Interviewer: The target is the HicB family protein from Finegoldia magna, with this sequence: MKNDILYPVVMSKEDGRYFAQCYDYEEIYAEGDTIEEALKNIKEVFGLIFYDFEEDEYKKASNIEDIMKELKEGEFVVYVNVWLPYEFSKVKVVNTKKTLTIPNHLNMLGQYKNINFSKILTEALEKELNVK

The starting minibinder is: NDDDEEEKFLAAAKYGLELFQQLMDAGRESADGKPYDFFLIIPNKKDPPEIEIRMNVGNTRYTYTIDKDFDIEKEVEDLDDDDDDDDDDDQ

Computed backbone of the complex, before any changes:
Amino acid sequence: MKNDILYPVVMSKEDGRYFAQCYDYEEIYAEGDTIEEALKNIKEVFGLIFYDFEEDEYKKASNIEDIMKELKEGEFVVYVNVWLPYEFSKVKVVNTKKTLTIPNHLNMLGQYKNINFSKILTEALEKELNVK
Amino acid sequence: NDDDEEEKFLAAAKYGLELFQQLMDAGRESADGKPYDFFLIIPNKKDPPEIEIRMNVGNTRYTYTIDKDFDIEKEVEDLDDDDDDDDDDDQ
Repeated sequence: MKNDILYPVVMSKEDGRYFAQCYDYEEIYAEGDTIEEALKNIKEVFGLIFYDFEEDEYKKASNIEDIMKELKEGEFVVYVNVWLPYEFSKVKVVNTKKTLTIPNHLNMLGQYKNINFSKILTEALEKELNVK
Repeated sequence: NDDDEEEKFLAAAKYGLELFQQLMDAGRESADGKPYDFFLIIPNKKDPPEIEIRMNVGNTRYTYTIDKDFDIEKEVEDLDDDDDDDDDDDQ
């Protein structure tokens, strides 16, 4: 079951900004004006990096004892829970086909008015899911 | 005596991680489709020595603070409050 992941993130604050880097994946890093913002941003990077991972490609998270030995002054550790289905949904790379049925009269009227069914559906889904 | 304090803090951090994992399952179920954000903050030994579990579920924040002696404090906060009590004058 790989719907959740839990990895340690090493964080620091410099010049009023927080920097976050996953201990086990150097390429997974982000920053923000608050801890919460930096964590939100790094969760999106987790989504981008892991998007096409197979289950056997995930590294085992390092234990806290080893990480604490290597912490530098001003650094601290945050274990962050990442809900992968949510973060994967934010990867805006490819439109996908979805086959649907709608009432015939709506189809006929829509065609007559030359509306963009995909655009309308996308906008409705964005509103219903509270995403932009 | 610094080595003893480091061992206590590491033990508290390991305990905090174990507790956090248990709380994540319960918190996700309690969220019941609401937005949630769960994380565990483990400070460097030179920083304040308290470990914090922060769990935001909907508009409610639950904060668990664990110290070196394994004392746990729980706080519950309503994030929707447009309250006036974020006064920094309080020392």

Designer: Every structure and outcome here is a computed prediction, with no measurement of binding behind it.

Interviewer: The first mutant changes binder Phe38 to Ile and Asn44 to His. Phe38, in the first strand, pairs backbones with target Asn81. Loop residue Asn44 touches target Leu71 and hydrogen-bonds to the backbone of Lys72 and Glu75. Is the interaction likely to be reinforced?

Designer: Yes, it is predicted to be, and this becomes the reference, the design to build on and compare against. Ile38 keeps the pairing and adds a hydrogen bond to Asn81. His44 lies along target Leu71, Lys72 and Glu73, bonding to that loop's backbone. A closer fit at either site could explain the gain.

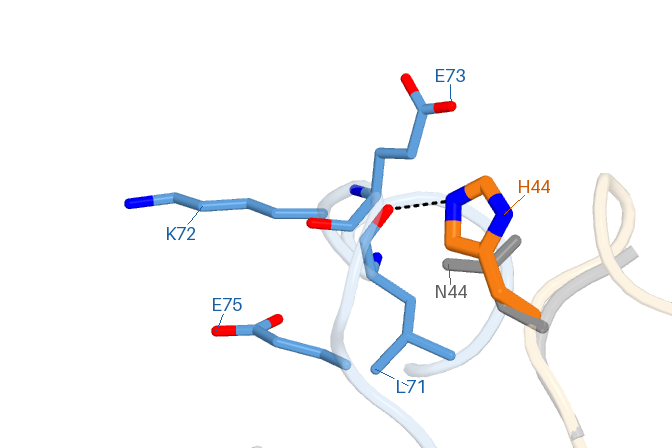
Asn44 to His beside target Leu71, Lys72, Glu73 and Glu75, with the old side chain gray, the new one orange and the target blue. Dashes in these pictures mark polar contacts in a single prediction; the text follows the consensus of the predictions, so the two can differ.

Interviewer: Next come Ile38 to Leu and Phe39 to Ile in that strand. Ile38 pairs with target Asn81, and Phe39 rests against target Glu36, Leu39, Val78 and Val80. How would you classify this mutant?

Designer: Neutral, by prediction, so the reference stays. Leu38 preserves the pairing, while Ile39 no longer reaches the two valines. A smaller hydrophobic side chain seems adequate here.

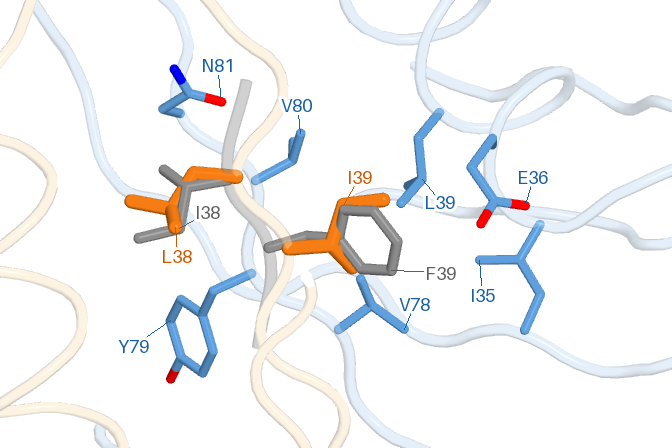
Phe39 to Ile and Ile38 to Leu near target Glu36, Leu39, Val78, Val80 and Asn81.

Interviewer: In the binder loop before the strand, Arg28 forms a salt bridge with target Asp4 and touches Trp83, while Tyr36 grazes target Asn81. Are Arg28 to His and Tyr36 to His harmful or helpful?

Designer: Neither, the model suggests. His28 hydrogen-bonds to Asp4, and His36 makes a backbone hydrogen bond with Asn81. These may offset the lost salt bridge.

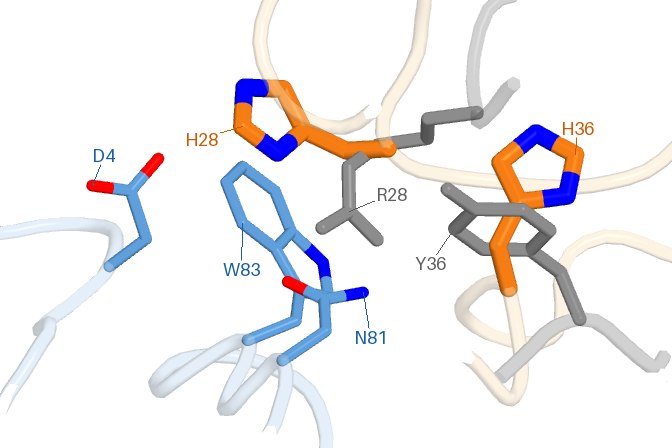
Arg28 to His and Tyr36 to His with target Asp4, Asn81 and Trp83.

Interviewer: Strand residue Ile41 touches target Phe76, and His44 lies against the target's Leu71 loop. Would Ile41 to Tyr with His44 to Asn reinforce the interaction?

Designer: No, it is predicted to be undermined. Tyr41 still meets Phe76, but Asn44 returns to its earlier hydrogen bonds and stops resting against target Lys72 and Glu73. That suggests the histidine ring matters, although the tyrosine could share the blame.

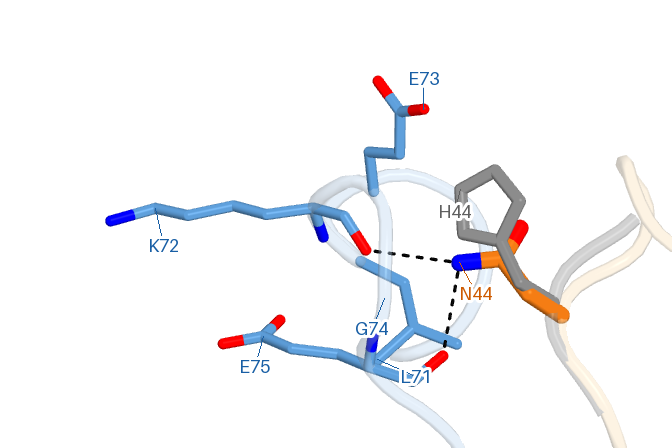
His44 to Asn beside the target stretch from Leu71 to Glu75.

Interviewer: Classify Phe9 to His with Phe39 to Tyr. Phe9, in the first helix, leans on target Met68, and Phe39 occupies the patch around target Leu39.

Designer: Neutral for predicted affinity. His9 still contacts Met68. Tyr39 keeps the patch, reaches target Ile35 and hydrogen-bonds to Glu36. Both rings apparently do the old job, and the extra bond brings no evident net gain.

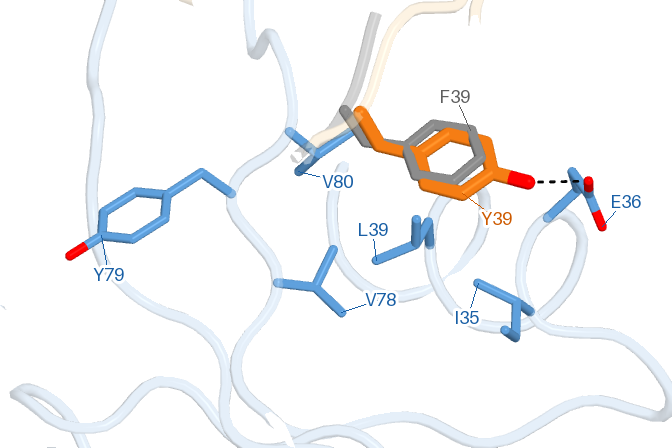
Phe39 to Tyr among target Ile35, Glu36, Leu39, Val78 and Val80.

Interviewer: Helix residue Phe20 sits against target Leu6, Tyr79 and Val80, while His44 bonds to the backbone of target Leu71 and Glu73. Do Phe20 to Tyr and His44 to Arg help or harm?

Designer: They appear harmful in the prediction. Tyr20 adds a hydrogen bond to the backbone of target Asn81, but Arg44 loses the one to Glu73. Flexible arginine may fit this loop less well than a compact ring, though the two replacements aren't separated.

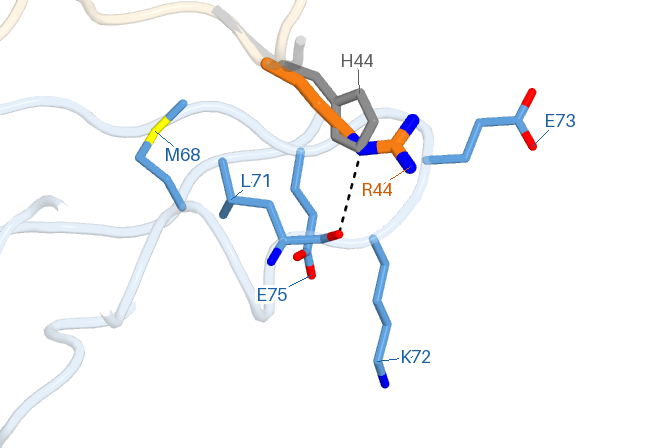
His44 to Arg near target Met68, Leu71, Lys72 and Glu73.

Interviewer: Suppose His44 to Arg, at that same loop, comes with Ile38 to Gln, where the strand pairs with target Asn81. Is the interaction reinforced?

Designer: No, it is expected to be greatly undermined. Gln38 loses the pairing, Arg44 bonds to target Leu71 without resting against it, and binder Phe20 comes away from target Tyr79 and Val80. Disturbing both ends of the strand together may be what costs so much.

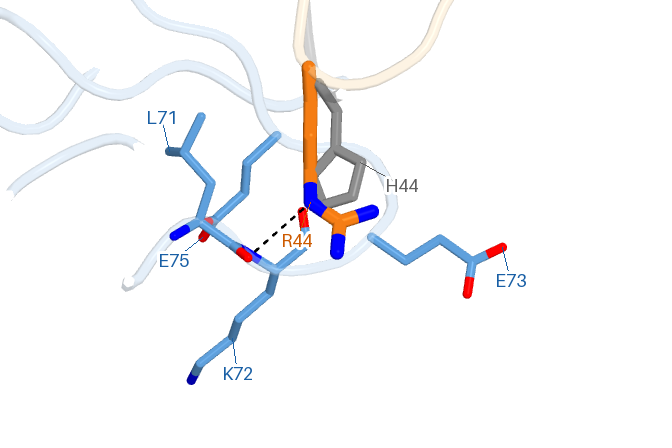
His44 to Arg with target Leu71, Lys72, Glu73 and Glu75.

Interviewer: Where would you place Ile38 to Ser with Leu40 to Ile? The old residues pair backbones with target Asn81 and Tyr79, respectively.

Designer: In the neutral class, as modelled. Ile40 keeps its pairing and side-chain contact with Tyr79. Ser38 loses its pairing, and binder Phe20 loses the same contacts as with Gln38, so those losses alone probably don't explain the previous mutant.

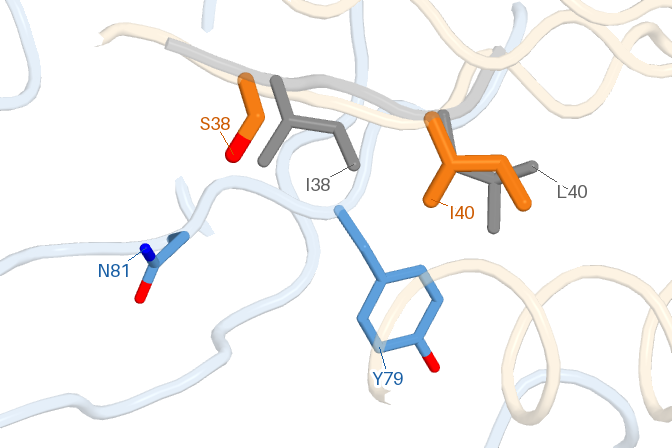
Leu40 to Ile and Ile38 to Ser opposite target Tyr79 and Asn81.

Interviewer: Are Arg28 to Phe and His44 to Met harmful or helpful? Arg28 contacts target Asp4 and Trp83, and His44 holds the target's Leu71 loop.

Designer: Very harmful, according to the model. Phe28 finds no lasting contact, and Met44 touches target Leu71 and Lys72 without hydrogen bonds. These nonpolar side chains cannot replace the polar links, which plausibly explains the drop, though each one's share is unclear.

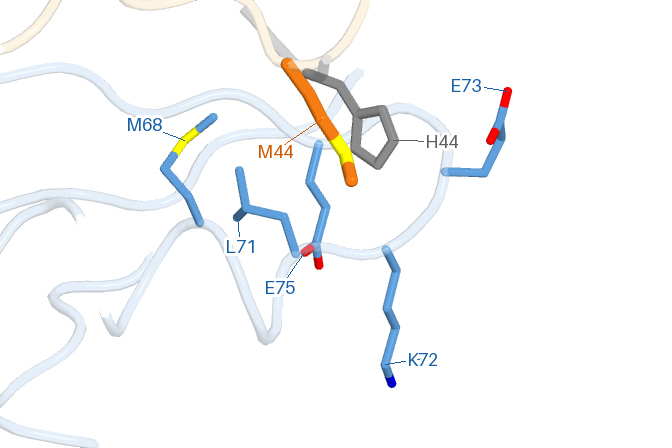
His44 to Met near target Met68, Leu71, Lys72 and Glu73.

Interviewer: In the strand, Asp37 only brushes target Lys43 and Asn81. Ile42 nestles against target Ile64, Met68 and Tyr79 and pairs backbones with Val77. Do Asp37 to Lys and Ile42 to Asn reinforce binding?

Designer: No, predicted binding is severely undermined. The binder can't be placed reliably, so its new contacts are unknown. My inference is that polar asparagine suits that hydrophobic patch poorly, and a lysine near target Lys43 may add repulsion.

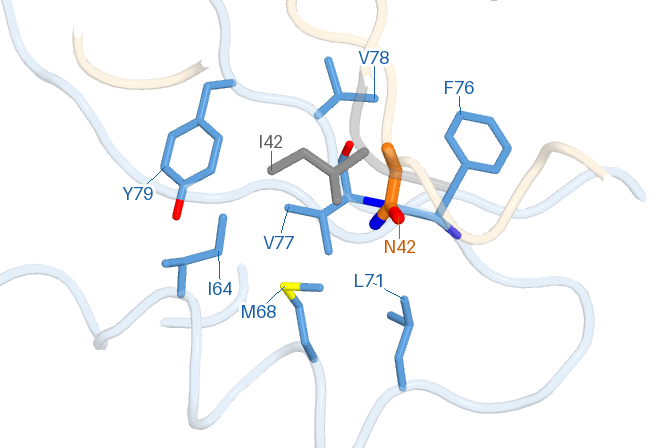
Ile42 to Asn, laid onto the reference's pose, near target Ile64, Met68, Val77 and Tyr79.

Interviewer: Classify Asp25 to Glu, in the first helix, with Asp80 to Thr, in a loop. Neither old residue consistently touches the target.

Designer: Computed to be neutral. The new residues make no steady contact either, which is probably why.

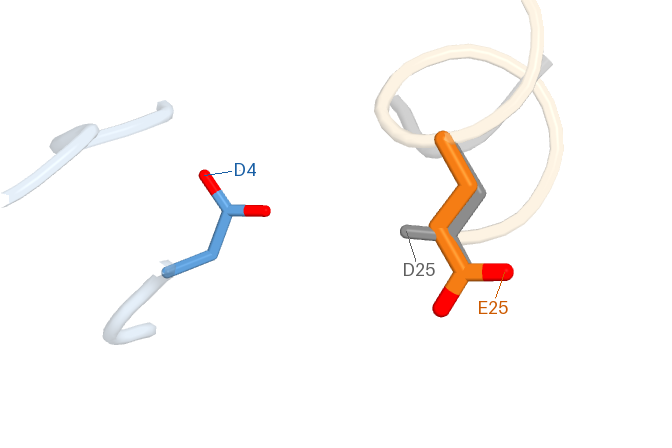
Asp25 to Glu with target Asp4.

Interviewer: Helix residue Lys14 forms a salt bridge with target Glu65, while binder loop residue Glu50 has no regular partner. Would Lys14 to Glu with Glu50 to Leu hurt or help?

Designer: Neither, going by the prediction. Glu14 puts a negative charge close to Glu65, and Leu50 stays out of contact. The contacts don't explain that tolerance, but exposed salt bridges often contribute little.

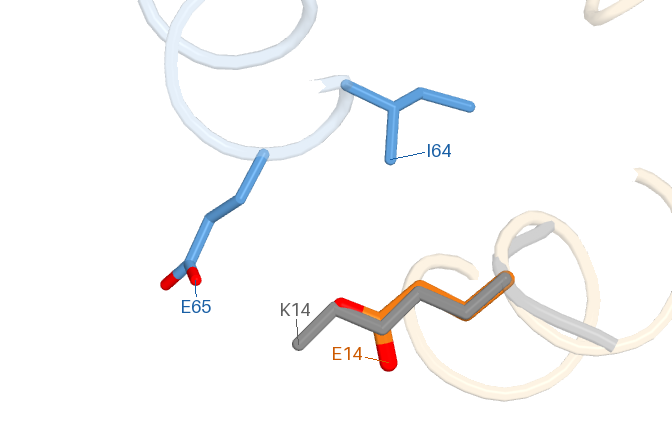
Lys14 to Glu beside target Ile64 and Glu65.

Interviewer: Two binder loop residues make only glancing contact, Tyr36 with target Asn81 and Lys46 with target Glu73. Is the interaction likely to be reinforced by Tyr36 to Lys and Lys46 to Arg?

Designer: Yes, it is modelled as reinforced, and this mutant becomes the reference. Lys36 makes a backbone hydrogen bond with Asn81, and Arg46 settles against Glu73. Binder Arg28 trades its salt bridge for backbone hydrogen bonds with target Ile5 and Asn81, and binder Leu17 reaches target Ile64. Better seating of the loops may be responsible, but neither replacement can take sole credit.

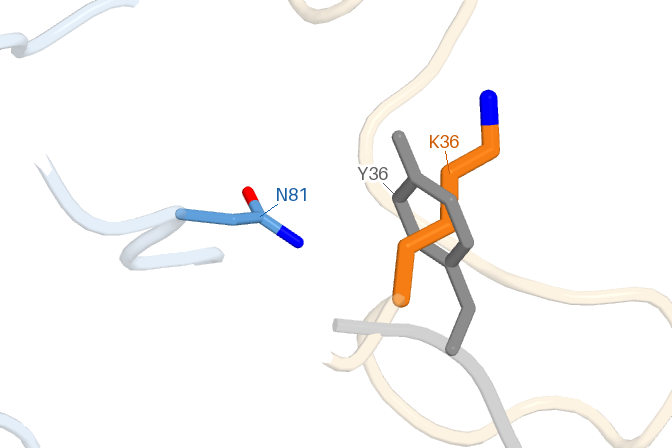
Tyr36 to Lys beside target Asn81.

Interviewer: How do you classify Phe70 to Gly, in the fourth strand, with Asp88 to Glu, in the tail? Neither position has a stable target contact.

Designer: Neutral in expected affinity, and both remain off the interface. Glycine can destabilize a strand, but no penalty shows here.

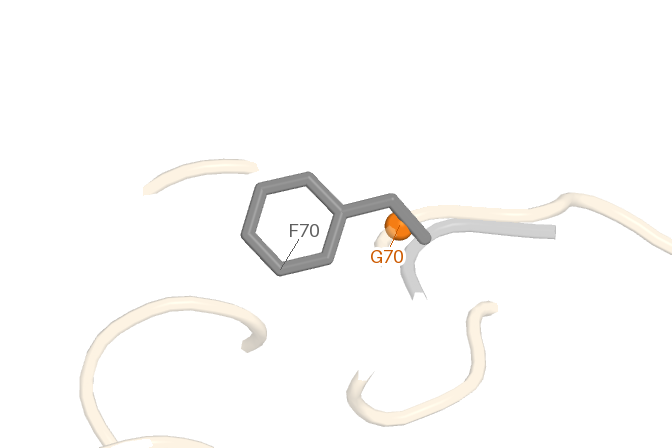
Phe70 to Gly, with no target residue close enough to draw.

Interviewer: Loop residue Pro35 now rests on target Trp83 and Tyr86, while Asp87 in the binder's tail has no steady partner. Are Pro35 to Tyr and Asp87 to Val helpful or harmful?

Designer: Harmful, the prediction suggests. Tyr35 only skims target Asn81 and Trp83, and Val87 stays unengaged. Binder Arg28 gives up its new backbone bonds for the old salt bridge. Rigid proline may hold this loop in a useful shape.

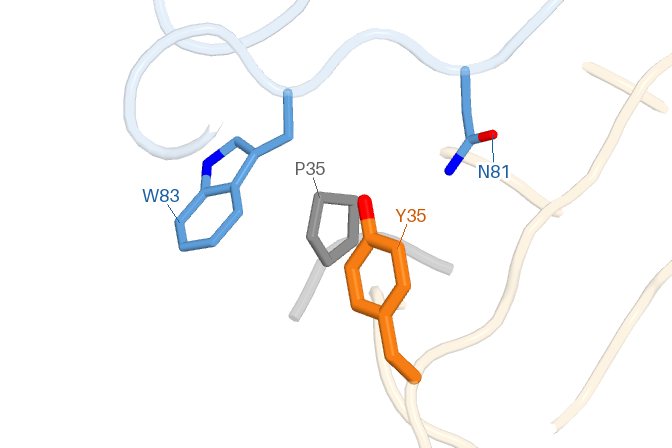
Pro35 to Tyr near target Asn81 and Trp83, with the old binder laid onto the new pose.

Interviewer: Now Asp87 to Val in the free tail accompanies Phe39 to Asp. That ring contacts target Ile35, Glu36, Leu39, Val78 and Val80. Does this reinforce the interaction?

Designer: No, the model has it badly undermined, with no trustworthy arrangement to read contacts from. Aspartate would put a charge on a largely hydrophobic patch, beside negative Glu36. That seems the likely cause, since isoleucine and tyrosine are tolerated there.

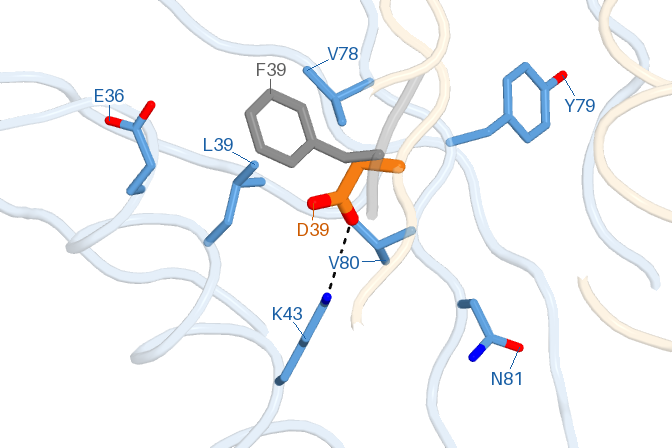
Phe39 to Asp among target Glu36, Leu39, Lys43, Val78 and Val80.

Interviewer: Classify Lys34 to Arg with Pro35 to Tyr. Loop residue Lys34 lightly brushes target Trp83 and Tyr86, the rings that Pro35 rests on.

Designer: Affinity-reducing, by prediction. Arg34 just reaches target Asn130, and Tyr35 keeps Trp83 but loses Tyr86. Binder Arg28 again loses its backbone bonds. With two mutants sharing this pattern, replacing the proline is the probable cause.

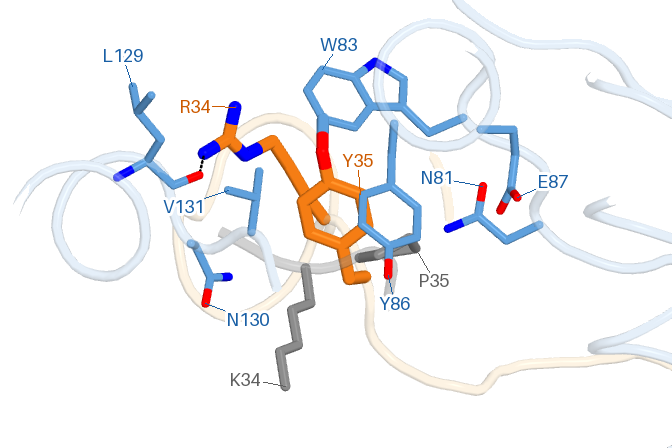
Pro35 to Tyr and Lys34 to Arg near target Asn81, Trp83, Tyr86 and Asn130.

Interviewer: Helix residue Met24 touches target Asn81. Is Met24 to Ile, with Asp87 to Val in the unengaged tail, harmful or helpful?

Designer: Neither, as computed. Ile24 keeps Asn81 and adds target Leu6, while Val87 makes no lasting contact. This suggests the valine contributes little to the earlier losses.

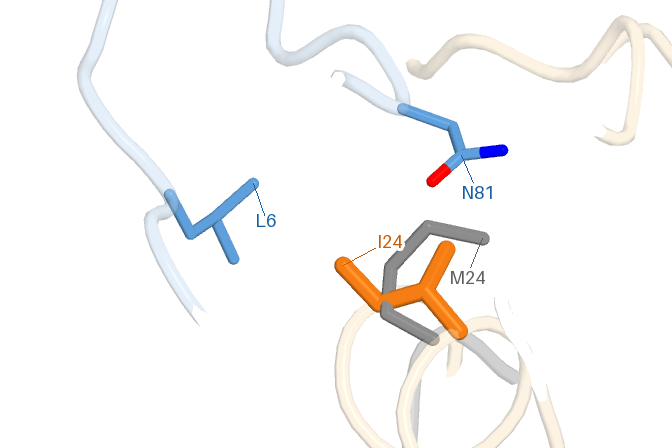
Met24 to Ile beside target Leu6 and Asn81.

Interviewer: Which design comes out best overall?

Designer: The one carrying Tyr36 to Lys, Phe38 to Ile, Asn44 to His and Lys46 to Arg. It is predicted to bind far better than the start, with a confidently modelled interface. Its sequence is: NDDDEEEKFLAAAKYGLELFQQLMDAGRESADGKPKDIFLIIPHKRDPPEIEIRMNVGNTRYTYTIDKDFDIEKEVEDLDDDDDDDDDDDQ

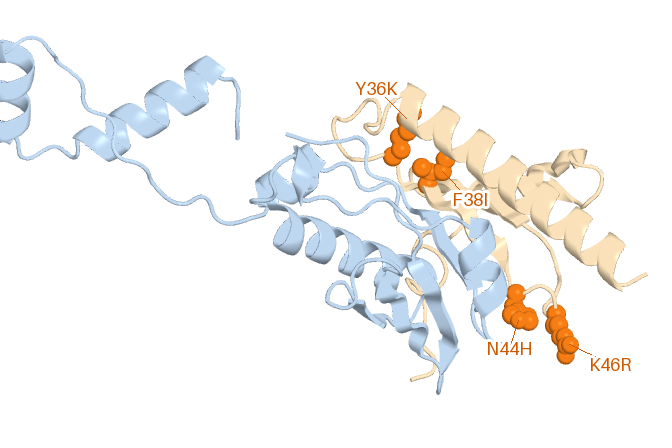
The whole final complex, with the target pale blue, the binder pale orange and side chains that differ from the start as orange spheres.

Interviewer: What does this target want from a binder?

Designer: The predictions favor a strand whose residues 38, 40 and 42 pair backbones with target Asn81, Tyr79 and Val77, alongside a helix presenting hydrophobic Leu17 and Phe20. On the binder, they favor an aromatic or aliphatic side chain at 39, isoleucine at 42, and histidine at 44, which both fits and hydrogen-bonds to the target's Leu71 loop. They also favor Pro35 against target Trp83 and Tyr86, a hydrogen-bonding side chain at 28, and Lys36 together with Arg46.

Although the replacements come in pairs, the predictions argue against aspartate at 39, asparagine at 42, tyrosine at 35, and making 28 and 44 both nonpolar. Changes away from the interface bring no predicted gain, and an extra contact does not by itself promise one.